Antibody variants against a loop-rich site on alginate lyase

The site on this alginate lyase posed a mixed chemical problem. It consisted mostly of loops, with charged side chains, cysteines and nonpolar residues set close together. An antibody covering such a surface has to fit the nonpolar parts while replacing the hydrogen bonds that polar groups would otherwise make with water. All structures and binding effects here were computed, not measured.

The target sequence was: MNFIVIVRNSEECEMALEMRESCERCAVSLTADGPASICSFECTFCPDCTAAMASACPNCGGELVVRPRRKVA

The starting antibody Fv was: VH: QVQLVQSGAEVKKPGASVKVSCKASGYTFTLLNMHWVRQAPGQGLEWMGYINPRHDATKYNEKFKGKATMTSDTSASTAYMELSSLRSDDTAVYYCAREAPYSVYIMDYWGQGTTVTVSS VL: DIVMTQSPSTLSASVGDRVTITCKASQSIFKRLAWYQQKPGKAPKLLISDASNLESGVPSRFSGSGSGTEFTLTISSLQPDDFATYFCQQAFRLTLTFGQGTKLEIK

HC and LC mark the antibody's heavy and light chains, each numbered sequentially rather than by an antibody scheme. Every candidate was made from and compared with the reference, the best design up to that point. At the outset, HC lay mainly against target residues E24 to V28, and LC against target F41 and P58 to C60.

The first candidate combined HC A57V in CDR-H2 with HC V104P in CDR-H3, and the predicted effect was strongly negative. The alanine had rested against target A27, and the original valine against target R25 and P58. The candidate could not be placed reliably on the target, leaving the cause unclear.

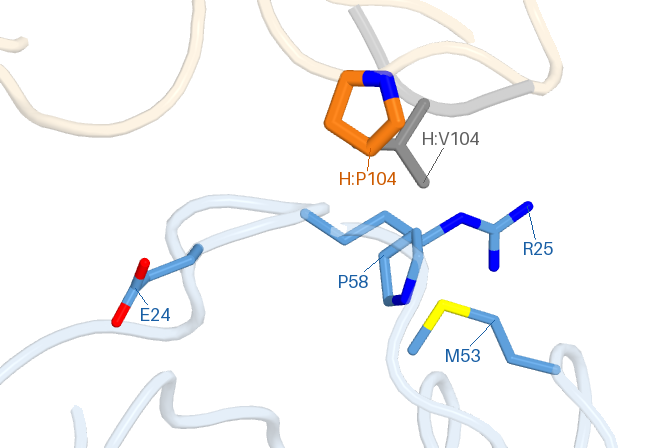
HC V104P is shown with the old side chain gray, the new one orange, and target E24, R25, M53 and P58 blue. Only one of the repeated predictions is pictured each time, with dashes for its possible hydrogen bonds; the text follows the consensus of the predictions, so the two can differ.

Pairing HC R54Q in CDR-H2 with LC R32S in CDR-L1 gave a large predicted loss. HC R54 had formed a salt bridge with target D48, while LC R32 had lain against target P58 and N59, hydrogen-bonding to N59 and the P58 backbone. No dependable pose emerged. Serine was plausibly too short to replace arginine, though either mutation could have contributed.

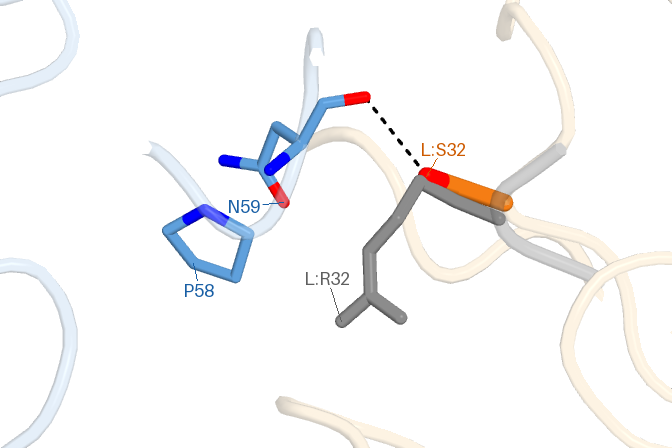
LC R32S is shown with target P58 and N59.

LC F92E, in CDR-L3, was strongly disfavored by the calculation. The phenylalanine had packed against target N59, and the candidate's binding geometry was uncertain. Replacing a ring with a carboxylate, which is costly to remove from water, may have spoiled that fit.

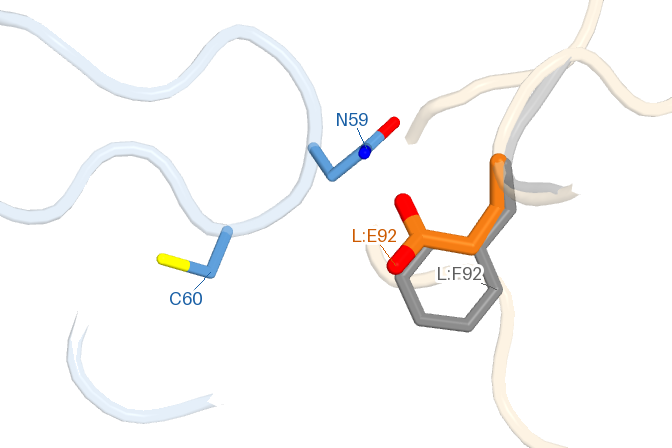
LC F92E is laid onto the earlier design's pose, beside target N59 and C60.

With HC R54K, the modelled interface improved, and this candidate became the reference. Lysine kept the positive charge but only grazed target D48, where arginine had made a salt bridge. The contacts did not explain the gain.

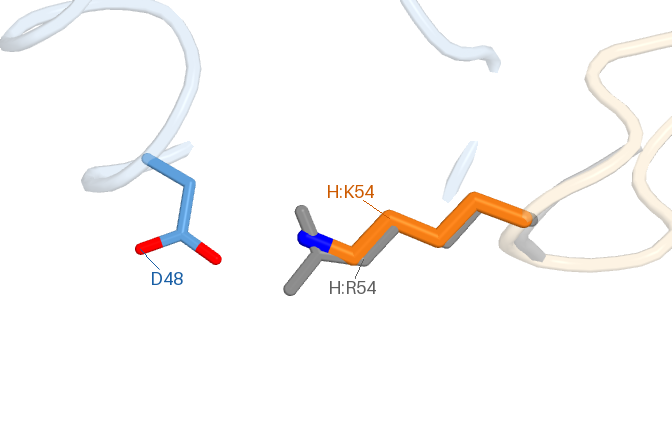
HC R54K is shown with target D48.

HC A57V together with HC Y105H in CDR-H3 brought a predicted gain, and both were carried forward. Valine lay against target A27 as alanine had. Histidine preserved the tyrosine's hydrogen bond to the target E24 backbone and also reached that of R25. Its compact polar ring may have suited the loop, although its effect was not isolated.

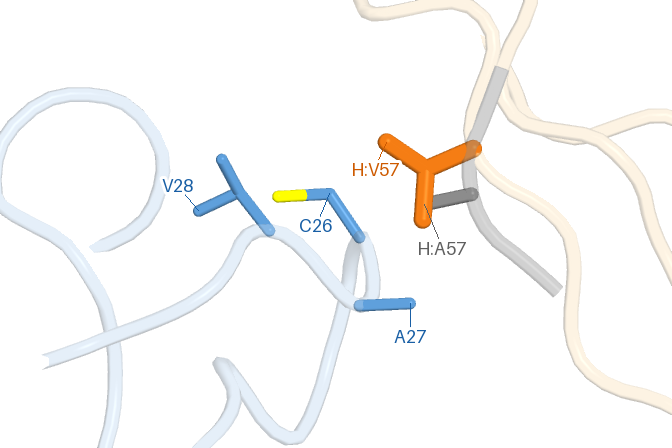
HC A57V is shown with target C26, A27 and V28.

The reversal HC K54R had a negative predicted effect, so lysine stayed. In the current reference the lysine did form a salt bridge with target D48, and arginine did likewise. The preference for lysine thus held again, without an evident reason in the contacts.

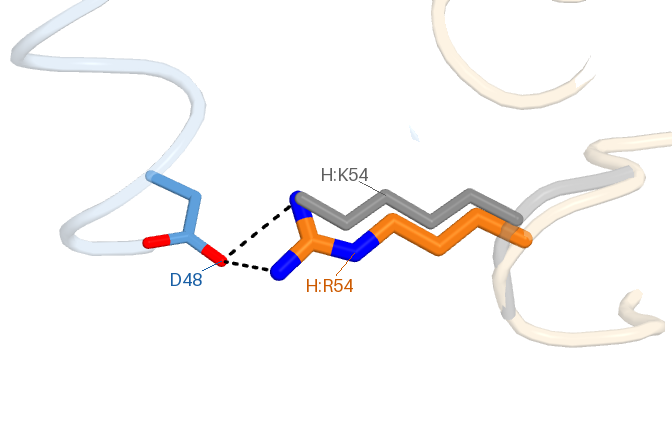
HC K54R is shown beside target D48.

Combining HC V57A with LC A91L in CDR-L3 was favored, and the pair entered the reference. HC residue 57 still met target A27, and LC residue 91 still only brushed target N59. Elsewhere, LC R93 gained a hydrogen bond to the target E42 backbone and contact with C43, while HC H105 traded its hydrogen bond to target R25 for packing. The HC K54 salt bridge disappeared, as did the contact of HC K59 with target A27. The interface may have resettled, but neither mutation could be credited alone.

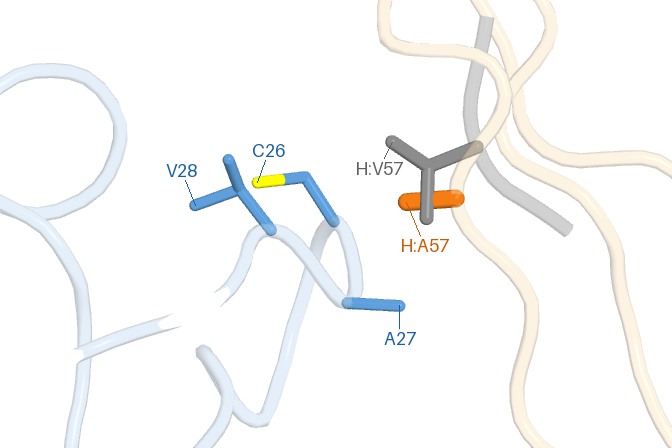
HC V57A is shown with target C26, A27 and V28.

With HC Y50R in CDR-H2, the modelled interface deteriorated sharply. Tyrosine had hydrogen-bonded to the target R25 backbone and leaned on A27. Arginine bonded to the backbone of target E24 and R25 but lost the packing. This suggested that hydrogen bonds could not substitute for the ring, or that positive charge near target R25 was unwelcome.

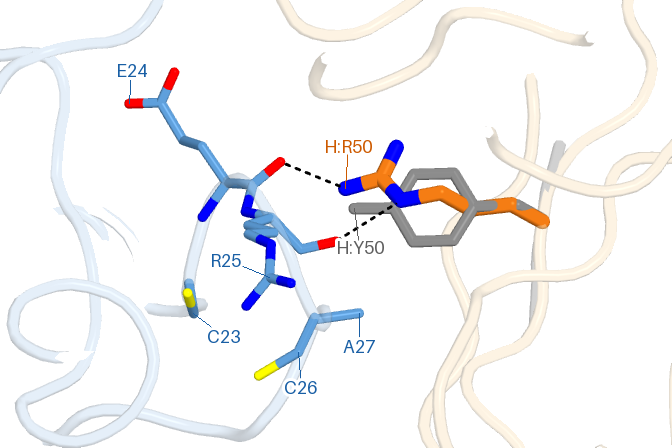
HC Y50R is shown with target C23, E24, R25, C26 and A27.

LC L94N, in CDR-L3, had a positive predicted effect and was kept. Leucine had scarcely reached target R20, whereas asparagine settled against target E24. HC Y50 also gained packing with target R25, and the LC R93 backbone gained a hydrogen bond to target N59. A small amide was probably a better neighbor for glutamate than a hydrocarbon was.

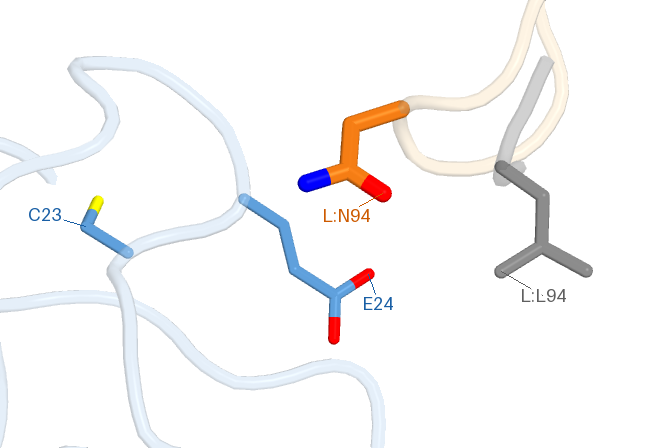
LC L94N is shown by target C23 and E24, with the old binder laid onto the new pose.

A candidate carrying HC Y50N and, in CDR-L3, LC R93Y showed a large predicted loss. Asparagine kept no stable contact where tyrosine had engaged target E24, R25 and A27. LC R93 had made a salt bridge with target E24 and contacts with E42, C43 and N59, despite lying near positively charged R20. Its replacement instead hydrogen-bonded to target E18 and packed against R20. HC H105 and LC N94 also lost packing, while LC F92 gained some with target C43. Any relief of charge repulsion was apparently outweighed.

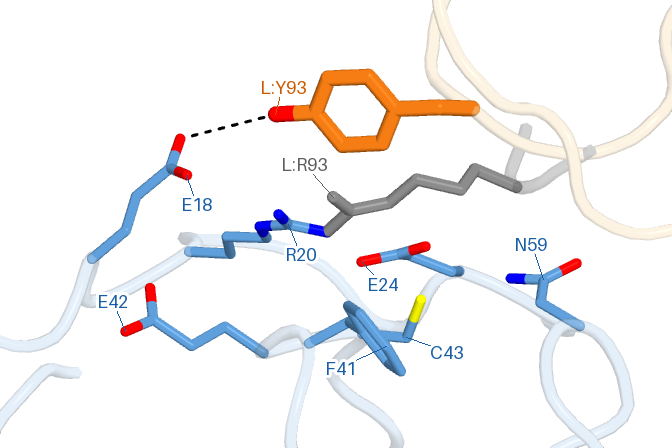
LC R93Y is shown with target E18, R20, E24, F41, E42, C43 and N59.

LC F92Y left the prediction essentially unchanged and was not adopted. Both rings packed against target N59. Together with the glutamate result, this suggested that an aromatic surface mattered here and the added hydroxyl did little.

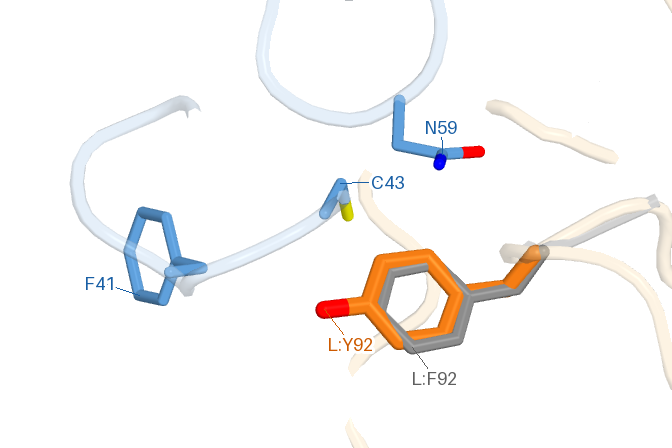
LC F92Y is shown with target F41, C43 and N59.

HC Y50K with LC N94L was heavily disfavored. Like arginine earlier, lysine hydrogen-bonded to the target E24 and R25 backbone without the tyrosine's packing, while leucine hardly met E24. HC H105 lost packing with target R25, and LC R93 lost target E42 and C43, although HC A57 reached target V28. Given the earlier single mutations, both changes probably contributed.

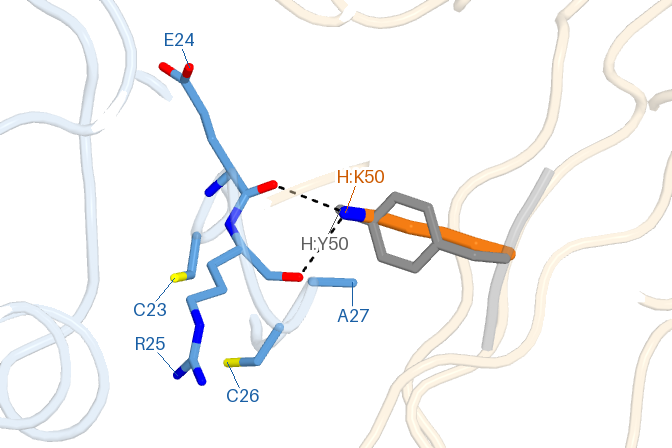
HC Y50K is shown with target residues C23 to A27.

HC V104P on its own was neutral in the calculation, and valine was retained. Proline, also compact and nonpolar, covered the same target residues, R25 and P58. Each mutation of the first candidate had now been tolerated elsewhere, so that loss presumably depended on their combination or on the starting background.

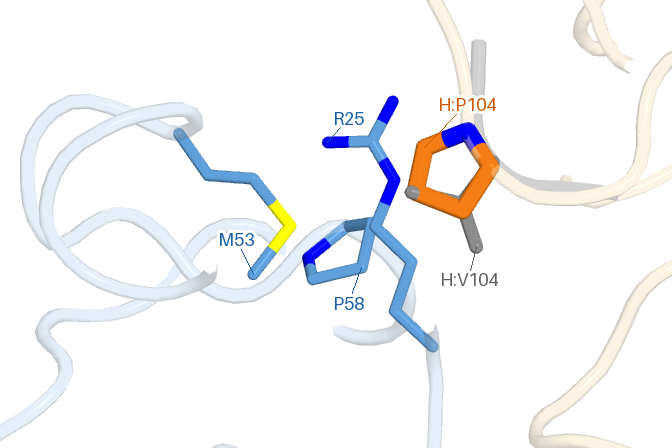
HC V104P is shown with target R25, M53 and P58.

For HC H55L in CDR-H2 plus LC R32L, the predicted effect was strongly negative. HC residue 55 kept target C26 but lost V28. LC residue 32 kept only its packing with target N59, since a leucine side chain cannot hydrogen-bond. HC Y50 also lost packing with target R25, and LC R93 shifted from target E42 and C43 to the F41 backbone. The result echoed the candidate containing LC R32S, though neither isolated that position.

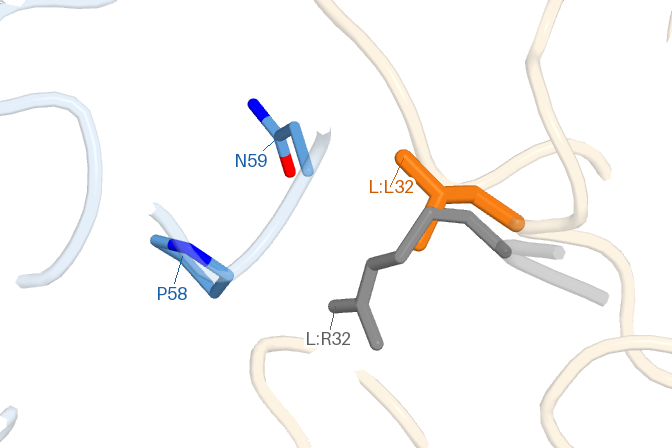
LC R32L is shown with target P58 and N59.

HC N33I in CDR-H1 and LC F30K in CDR-L1 together produced a large predicted loss. Isoleucine exchanged a hydrogen bond to the target R25 backbone for packing against R25 and C26. Lysine retained target F41 but not the ring's contacts with N59 and C60. HC Y50, HC H55 and LC R32 also lost contacts, while HC N52 gained a hydrogen bond to the target C26 backbone. An unpaired backbone group, the missing ring or both may have been responsible.

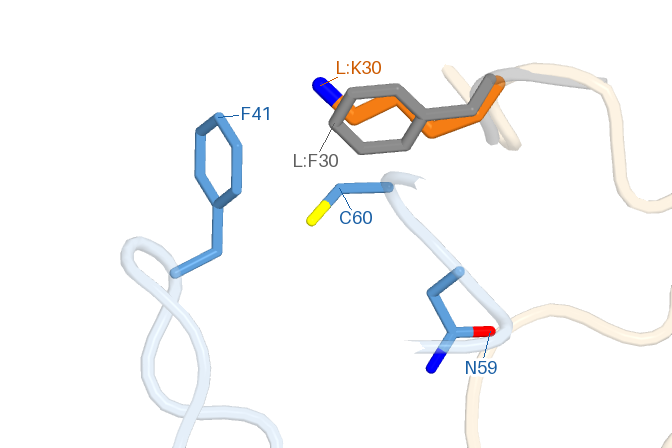
LC F30K is shown with target F41, N59 and C60.

The best design overall carried HC R54K, HC Y105H, LC A91L and LC L94N, with a confidently modelled interface and a large predicted gain over the start. Its sequence was: VH: QVQLVQSGAEVKKPGASVKVSCKASGYTFTLLNMHWVRQAPGQGLEWMGYINPKHDATKYNEKFKGKATMTSDTSASTAYMELSSLRSDDTAVYYCAREAPYSVHIMDYWGQGTTVTVSS VL: DIVMTQSPSTLSASVGDRVTITCKASQSIFKRLAWYQQKPGKAPKLLISDASNLESGVPSRFSGSGSGTEFTLTISSLQPDDFATYFCQQLFRNTLTFGQGTKLEIK

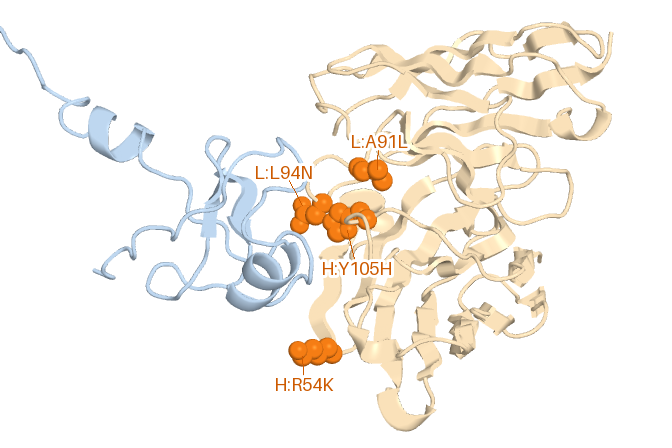
The final complex is shown with the target pale blue, the binder pale orange, and side chains differing from the start as orange spheres.

The predictions favored a binder that combined hydrogen bonds to the target's loop backbone with close packing. Along target E24 to V28, that meant tyrosine at HC 50, supported by compact polar side chains at HC 33, 52, 55 and 105, with a small amide at LC 94. Around target F41 and P58 to C60, it meant aromatic rings at LC 30 and 92 and a long hydrogen-bond donor, arginine, at LC 32. LC R93 spanned both regions. Several of these preferences rested only on contacts or paired mutations.

Small nonpolar residues suited HC 57 and 104, while lysine at HC 54 and leucine at LC 91 accompanied predicted gains without a clear direct contact to explain them. The calculations argued against a flexible cation at HC 50, an acid at LC 92, and combinations that stripped away aromatic packing or replaced the target backbone's hydrogen-bond partners with hydrocarbon.